Nanobody edits against a Paenibacillus DUF4157 protein

The target was a DUF4157 domain-containing protein from Paenibacillus, possibly one domain of the full protein. The site examined spanned helices, strands and loops, and mixed aromatic and aliphatic side chains with polar and acidic ones.

Target sequence: MQLREVKRLAEQAGVGLDGVKIKIIRDPEMLDVPFAGWANPNGKEIQLYPNAFINEEQLIKTLAHERTHIFQVRIYGHAADDSMLRLFEDGAYGIEDTFWDYFKKKGN

Starting nanobody (VHH): QVQLVESGGGLVQPRGSLRLSCAASGFTFSIALVSWYRQAPGKEREMVSTISGRRGITNYSDSVKGRFTISRDNAKNTVYLHMNSLKPEDTAVYYCNAKFSFFNPWGQGTQVTVSS

The predicted pose of the binder on its target:
């Protein structure tokens, strides 16, 4: 999938990408990573791994999840311990269905 | 605190062997993409090997395939790089890196020197 298409789908899902670079990871060595996406702790980049592209639902949820991490890093800074990391992950998982449902309503 | 500590570097003769260790604290390696990188003087840092996933799926750069083995001991939260058939061109500082959630910690590096 091309970057332009990813950005179009993010817009349709209501996932804001202002000030966020999207990098698509196509390296075959990355097929087995335990995550679909990764938010750079610099607050300015999201990386999408091969597992993000299984279907539209997975891509939309991954974009929303990682964008939530960008928000968290910008507001709260780097998570310093395991309890803060867990709280951030719970928040990012907690919004996925909301963005997917919105995307579906838009006829996507 | 999220931290990586490398150890096990040293001076070794050609065709010798060495085991590097990378110990993690503050997270478990099972949730991360863990990589060994190396950087020789005057060269760019390069990926050597990766291990990821619950099953510990491994990958290697072409320059080390068949000579190096990456492994993970989840009980010790440690990743190893077993280096065999070492060559002078393997001389470098070896770095451990992890990528998980919104973290990307690096270790301080450990020097490997293969005498010519």
């Amino acid at each position: 999938m091309q970057l332009r298409e990813v950005k179009r789908l993010a817009e349709q899902a209501g996932v804001g990408l202002d000030g966020v670079k999207i990098k698509i990871i196509r390296d075959p060595e990355m097929l087995d990573v335990p995550f679909a996406g990764w938010a750079n702790p610099n607050g300015k980049e999201i990386q999408l791994y091969p597992n993000a592209f299984i279907n539209e639902e997975q891509l939309i949820k991954t974009l929303a999840h990682e964008r939530t991490h960008i928000f968290q890093v910008r507001i709260y800074g780097h998570a310093a311990d395991d309890s803060m990391l867990r709280l951030f992950e719970d928040g990012a998982y907690g919004i996925e269905d909301t963005f997917w449902d919105y995307f579906k309503k838009k006829g996507n | 605190q999220v931290q990586l500590v490398e150890s096990g570097g040293g001076l070794v003769q050609p065709r010798g062997s060495l085991r590097l260790s990378c110990a993690a604290s503050g997270f478990t390696f099972s949730i991360a993409l863990v990589s060994w990188y190396r950087q020789a003087p005057g060269k760019e840092r390069e990926m050597v090997s990766t291990i990821s996933g619950r099953r510990g799926i491994t990958n290697y750069s072409d320059s080390v395939k068949g000579r190096f083995t990456i492994s993970r001991d989840n009980a010790k939260n440690t990743v190893y790089l077993h280096m065999n058939s070492l060559k002078p061109e393997d001389t470098a500082v070896y770095y451990c890196n992890a990528k998980f959630s919104f973290f990307n910690p690096w270790g301080q590096g450990t020097q490997v020197t293969v005498s010519s």

All structures and outcomes were computed rather than measured, and reflect how favorable each predicted interface appeared. Residues are numbered sequentially along each chain, not by an antibody scheme. Each mutant was made from and compared with the working design, the best so far. Initially this was the starting nanobody, which could not be placed reliably on the target.

(1) K99V, in CDR3, came out behind in the prediction and was dropped. Neither the charged lysine nor the short, branched valine gave a dependable binding mode, so no contacts could explain the difference.

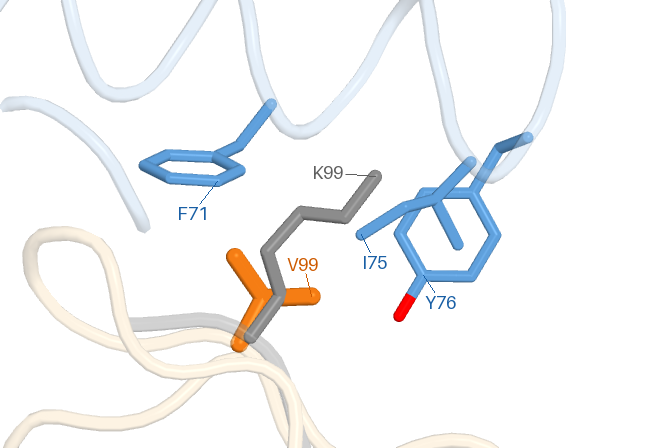
K99V near target Phe71, Ile75 and Tyr76, with the old binder laid onto the new pose (old side chain gray, new orange, target residues blue). Only one of the repeated predictions is pictured each time, with dashes for its possible hydrogen bonds; the description keeps to bonds found in a majority of the models.

(2) F103I, also in CDR3, came out ahead and became the working design. The nanobody now had a defined position, in which its Ile103 packed against target Leu85 and made a backbone hydrogen bond to target Trp38. The smaller aliphatic side chain may have let the loop settle where a phenyl ring did not fit.

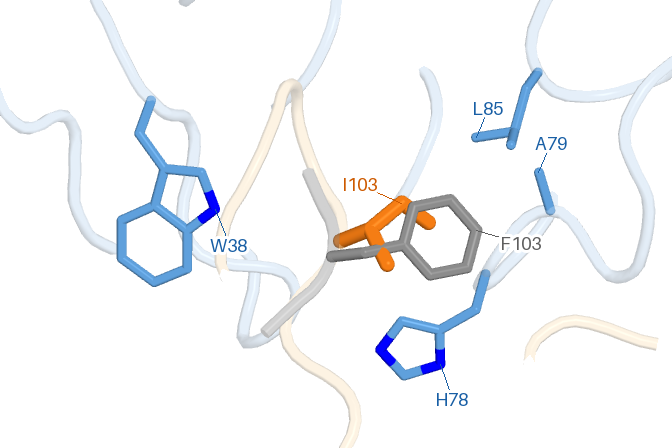
F103I with target Trp38, His78, Ala79 and Leu85.

(3) The CDR3 pair K99E/F100Q fell far behind and was discarded. Binder Lys99 had lain against target Trp38 and hydrogen-bonded to Gln47, while binder Phe100 had contacted target Leu85. The mutant had no reliable placement, which could reflect the charge reversal, the loss of a hydrophobic ring or both.

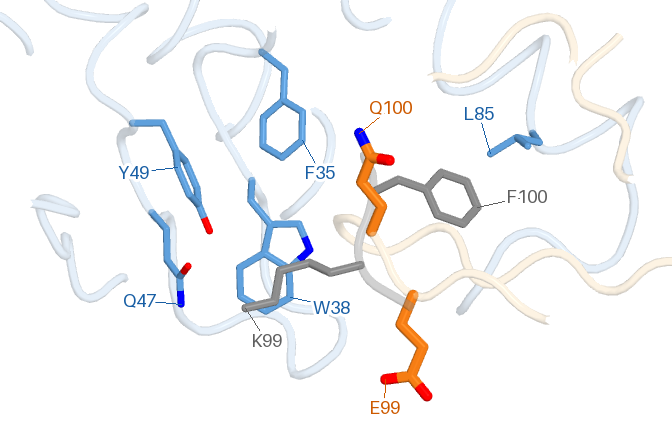
K99E/F100Q with target Phe35, Trp38, Gln47, Tyr49 and Leu85.

(4) With K99S/F102G, the design came out far behind and was not kept. Binder Phe102 had occupied a largely hydrophobic pocket formed by target His69, Val73, Ala79, Leu85 and Phe88. Glycine has no side chain to fill it, and serine lacks lysine's reach, so either edit might explain why no clear complex was predicted.

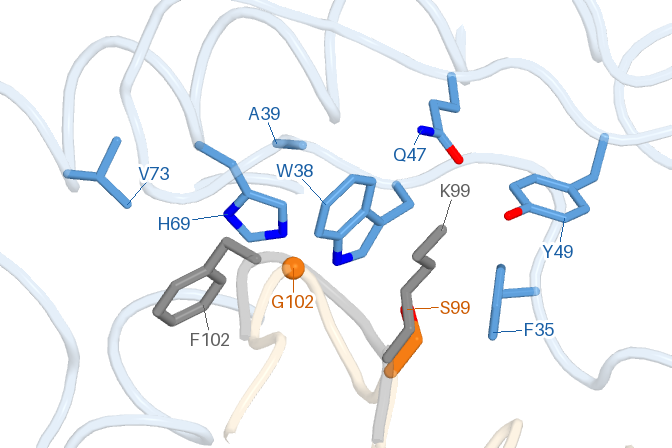
K99S/F102G laid onto the earlier design's pose, near target Trp38, Gln47, His69 and Val73.

(5) L33W/I103V, in CDR1 and CDR3, ended far behind and was set aside. Binder Leu33 had rested on target Met30 and Phe35, and binder Ile103 on target Leu85, but the mutant's position was uncertain. Tryptophan may have crowded the first patch, or valine may have fallen short of the second.

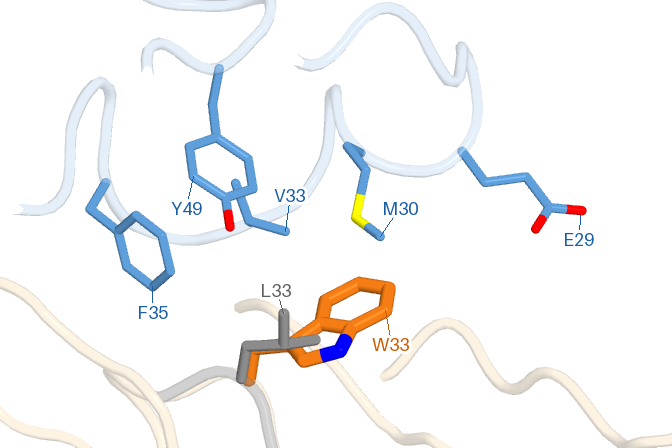
L33W with target Glu29, Met30, Val33, Phe35 and Tyr49.

(6) The prediction put I57L/S101L, in CDR2 and CDR3, far behind, leaving the working design unchanged. Binder Ile57 had packed against target Asp32. Binder Ser101 had paired its backbone with that of target Ala39 and hydrogen-bonded to target His69 and Glu89. No convincing binding mode remained. A bulkier, nonpolar leucine plausibly suited those polar partners poorly, although the two edits were not separated.

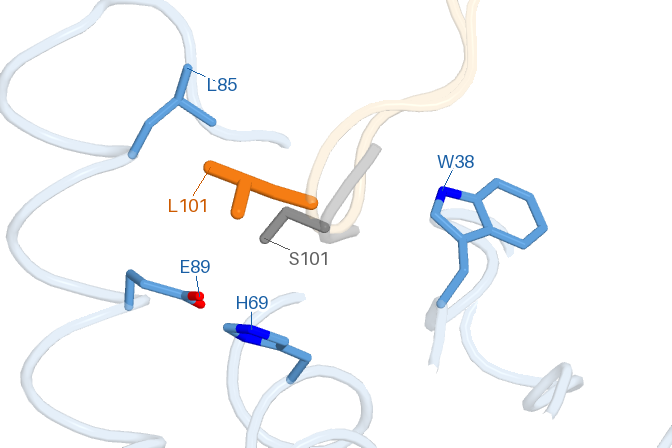
S101L with target Trp38, His69, Leu85 and Glu89.

(7) I57T/F102M came out ahead, and both edits were carried forward. Binder Thr57 kept the packing against target Asp32 and added backbone and side-chain hydrogen bonds to it, a hydroxyl being a natural partner for a carboxylate. The flexible binder Met102 contacted target His69, Val73, Leu85 and Phe88 but no longer Ala79, and binder Ile103 lost touch with target Leu85. The new hydrogen bonds may have outweighed the lost packing, but neither edit was tested alone.

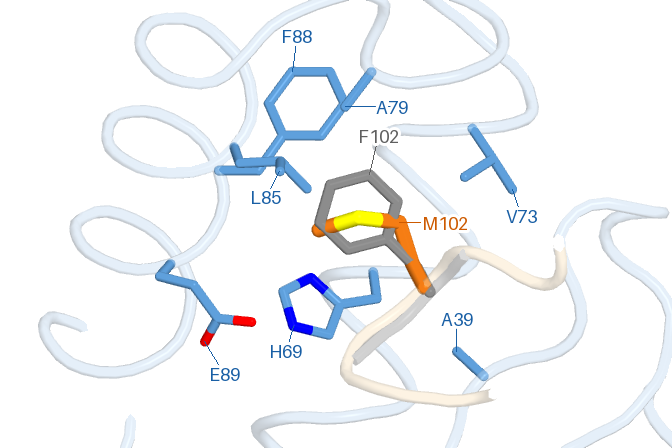
F102M among target His69, Val73, Ala79, Leu85 and Phe88.

(8) F27Y/K99W finished far behind and was rejected. Binder Phe27, in CDR1, had only grazed target Leu85, whereas binder Lys99 had packed against target Trp38 and hydrogen-bonded to Gln47 and Tyr49. The mutant could not be placed with confidence, perhaps because a rigid indole could not stand in for a slender chain ending in an amine.

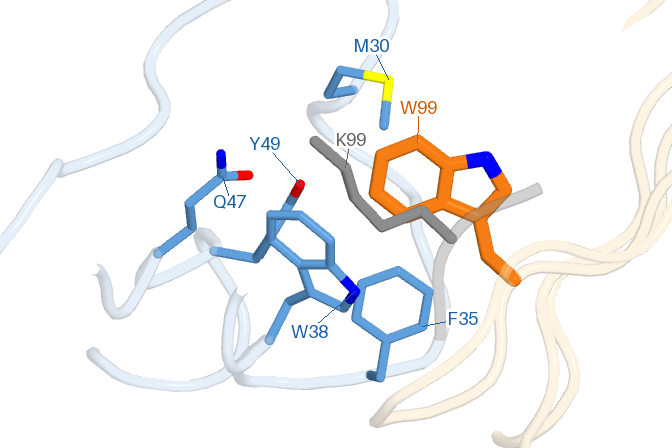
K99W with target Met30, Phe35, Trp38, Gln47 and Tyr49.

(9) R55V/K99L came out behind in the prediction and was not adopted. In CDR2, the salt bridge from binder Arg55 to target Asp32 gave way to a marginal valine contact. Binder Leu99 lay against target Phe35 and Trp38 but lacked lysine's hydrogen bonds. Binder Asn59 gained packing against target Glu29, apparently too little to offset the polar losses.

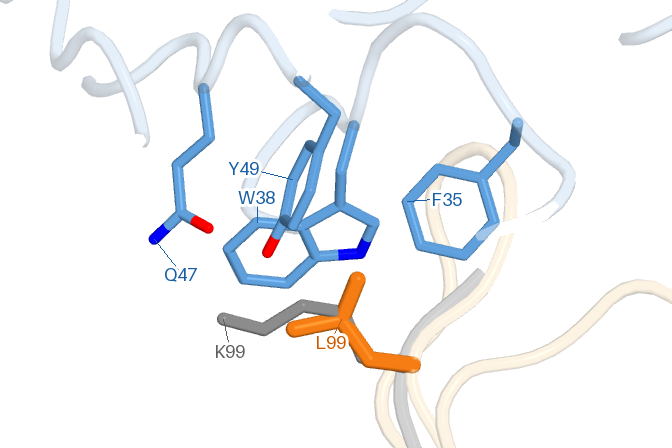
K99L with target Phe35, Trp38, Gln47 and Tyr49.

(10) The N59Y/K99W mutant landed far behind and was dropped. Binder Asn59, in CDR2, had hydrogen-bonded to target Glu29, and binder Lys99 to target Gln47 and Tyr49. With large aromatics at both positions, the complex was unresolved. The recurrence cast suspicion on Trp99, though it had a companion edit each time.

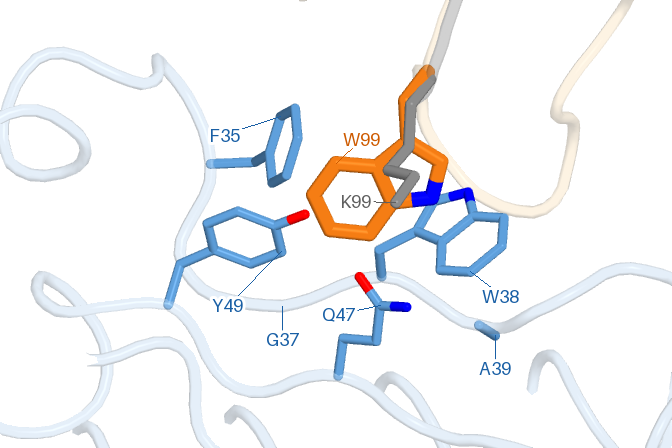
K99W laid onto the earlier design's pose, near target Phe35, Trp38, Gln47 and Tyr49.

(11) S101G/M102Y came out far behind, so the working design stood. Glycine removed the binder hydroxyl that had engaged target His69 and Glu89, and probably loosened the loop. Tyrosine may have been too long or polar for the pocket that had accepted phenylalanine and methionine. Without a trustworthy structure, both explanations remained tentative.

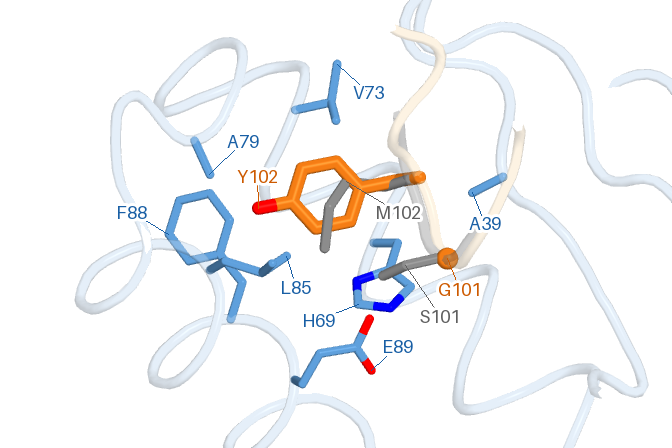
S101G/M102Y with target Ala39, His69, Val73, Phe88 and Glu89.

(12) R54S, in CDR2, came out about level and was not retained. Arginine and serine alike only brushed target Asp32, suggesting that the long, charged side chain contributed little here. New packing of binder Val2 against target Asp81, and of binder Asn59 against target Glu29, brought no evident advantage.

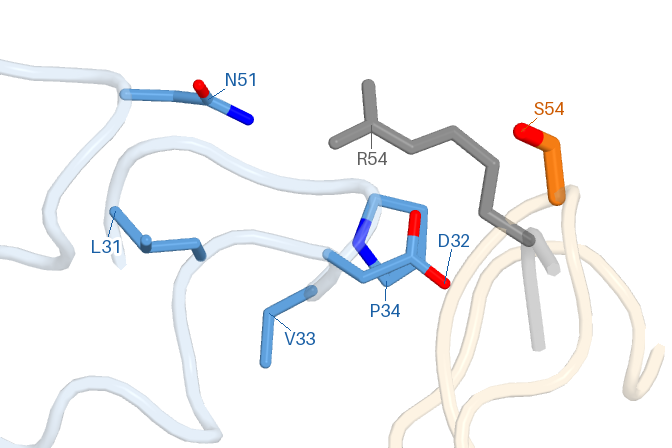
R54S with target Leu31, Asp32, Val33, Pro34 and Asn51.

(13) S52M/F100Y moved ahead in the prediction and became the working design. In CDR2, binder Ser52 had touched only target Val33, whereas the longer methionine also reached Met30 and Asp32. Binder Tyr100 kept phenylalanine's contact with target Leu85 but lost that with Phe35. Elsewhere, binder Gly53 gained a backbone-to-backbone hydrogen bond with target Asp32, and binder Val2 and Ile103 gained packing against target Asp81 and Leu85, respectively. Binder Leu33 parted from target Met30. A closer CDR2 fit could explain the gain, but the credit belonged to the pair.

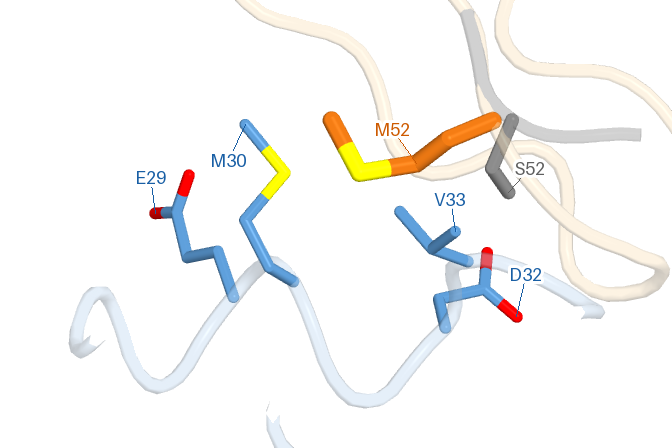
S52M with target Glu29, Met30, Asp32 and Val33.

(14) R54S/N104E came out ahead, and both edits were kept. Binder Ser54 made a backbone hydrogen bond to target Asp32, which arginine had scarcely reached, and binder Gly53 added another. In CDR3, binder Glu104 packed against target Trp38 and Pro41 as asparagine had, so its contacts revealed no benefit. R54S alone had been neutral in an earlier background, leaving open whether the gain came from Glu104, the altered CDR2 or both.

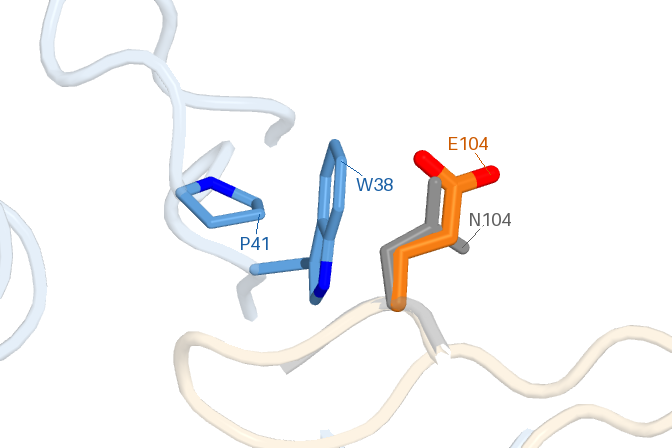
N104E with target Trp38 and Pro41.

(15) K99L/I103L fell behind and was discarded. Binder Leu99 stayed against target Trp38 but lost the hydrogen bond to Gln47, while binder Leu103 reproduced isoleucine's contacts. Binder Val2, in the framework, also lost its backbone pairing with target Ala80 and its packing against Ala80 and Asp81. As in mutant 9, leucine seemed to replace only the nonpolar part of lysine's role.

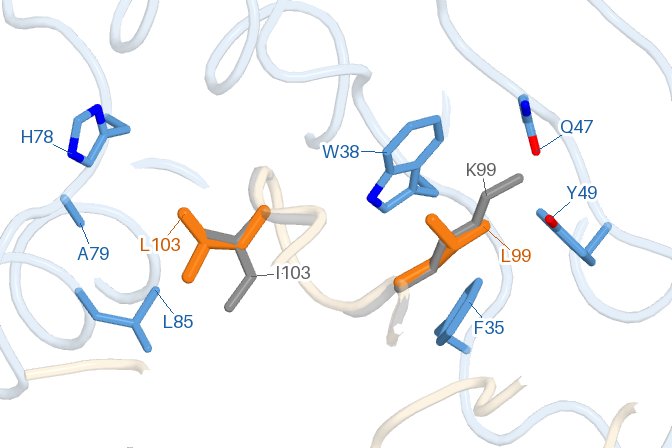
K99L/I103L with target Trp38, Gln47, Ala79 and Leu85.

(16) G53I/K99G came out far behind and was not kept. Binder Gly53 had hydrogen-bonded through its backbone to target Asp32, an arrangement that a branched side chain might distort. Glycine at binder position 99 removed the side chain that had met target Trp38 and Gln47. No dependable complex emerged, and either edit could have been responsible.

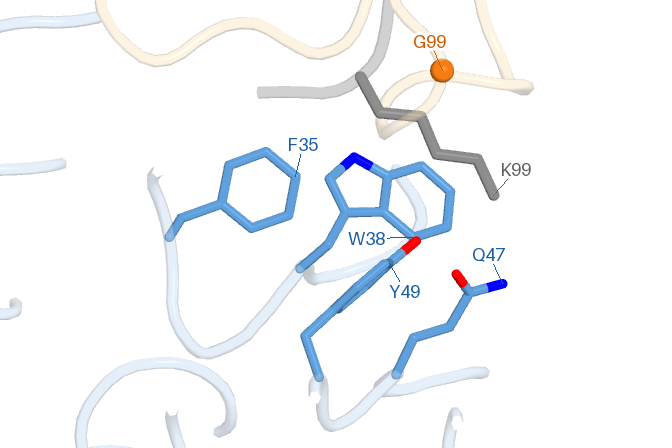
K99G laid onto the earlier design's pose, near target Phe35, Trp38, Gln47 and Tyr49.

The best design overall was mutant 14, which carried S52M/R54S/I57T/F100Y/F102M/F103I/N104E. It came out far ahead of the starting nanobody, with a confidently predicted interface.

Final sequence: QVQLVESGGGLVQPRGSLRLSCAASGFTFSIALVSWYRQAPGKEREMVSTIMGSRGTTNYSDSVKGRFTISRDNAKNTVYLHMNSLKPEDTAVYYCNAKYSMIEPWGQGTQVTVSS

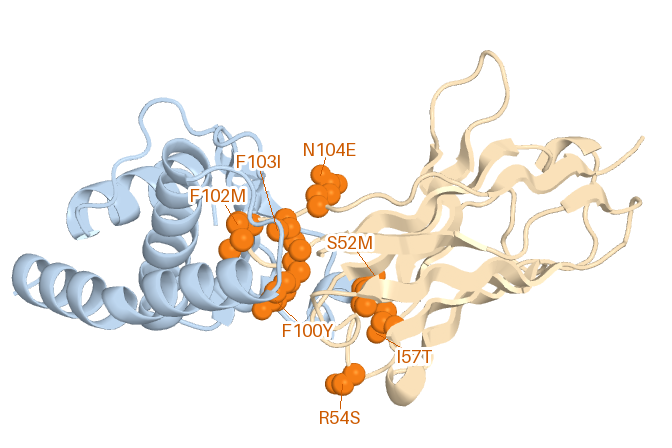
The whole final complex, with the target pale blue, the binder pale orange and side chains that differ from the start as orange spheres.

The predictions favored a binder that held this target mainly through CDR3 and CDR2. In CDR3, they favored a long, amine-tipped Lys99 for target Trp38 and Gln47, and a small, polar Ser101 for target Ala39, His69 and Glu89. Hydrophobic Met102 suited the pocket of target His69, Val73, Leu85 and Phe88. Aliphatic Ile103, beside target Leu85, was the only gain isolated by a single edit.

In CDR2, the favored arrangement surrounded target Asp32 with backbone hydrogen bonds from binder Gly53 through Thr57, aided by the threonine hydroxyl, while binder Met52 covered target Met30 and Val33. Binder Val2, Leu33 and Glu104 supplied further packing.

Every mutant that replaced binder Lys99 came out behind. On the weaker evidence of paired edits, the predictions also argued against added bulk at binder positions 33 and 53, loss of Arg55 or Ser101, and glycine or tyrosine at position 102.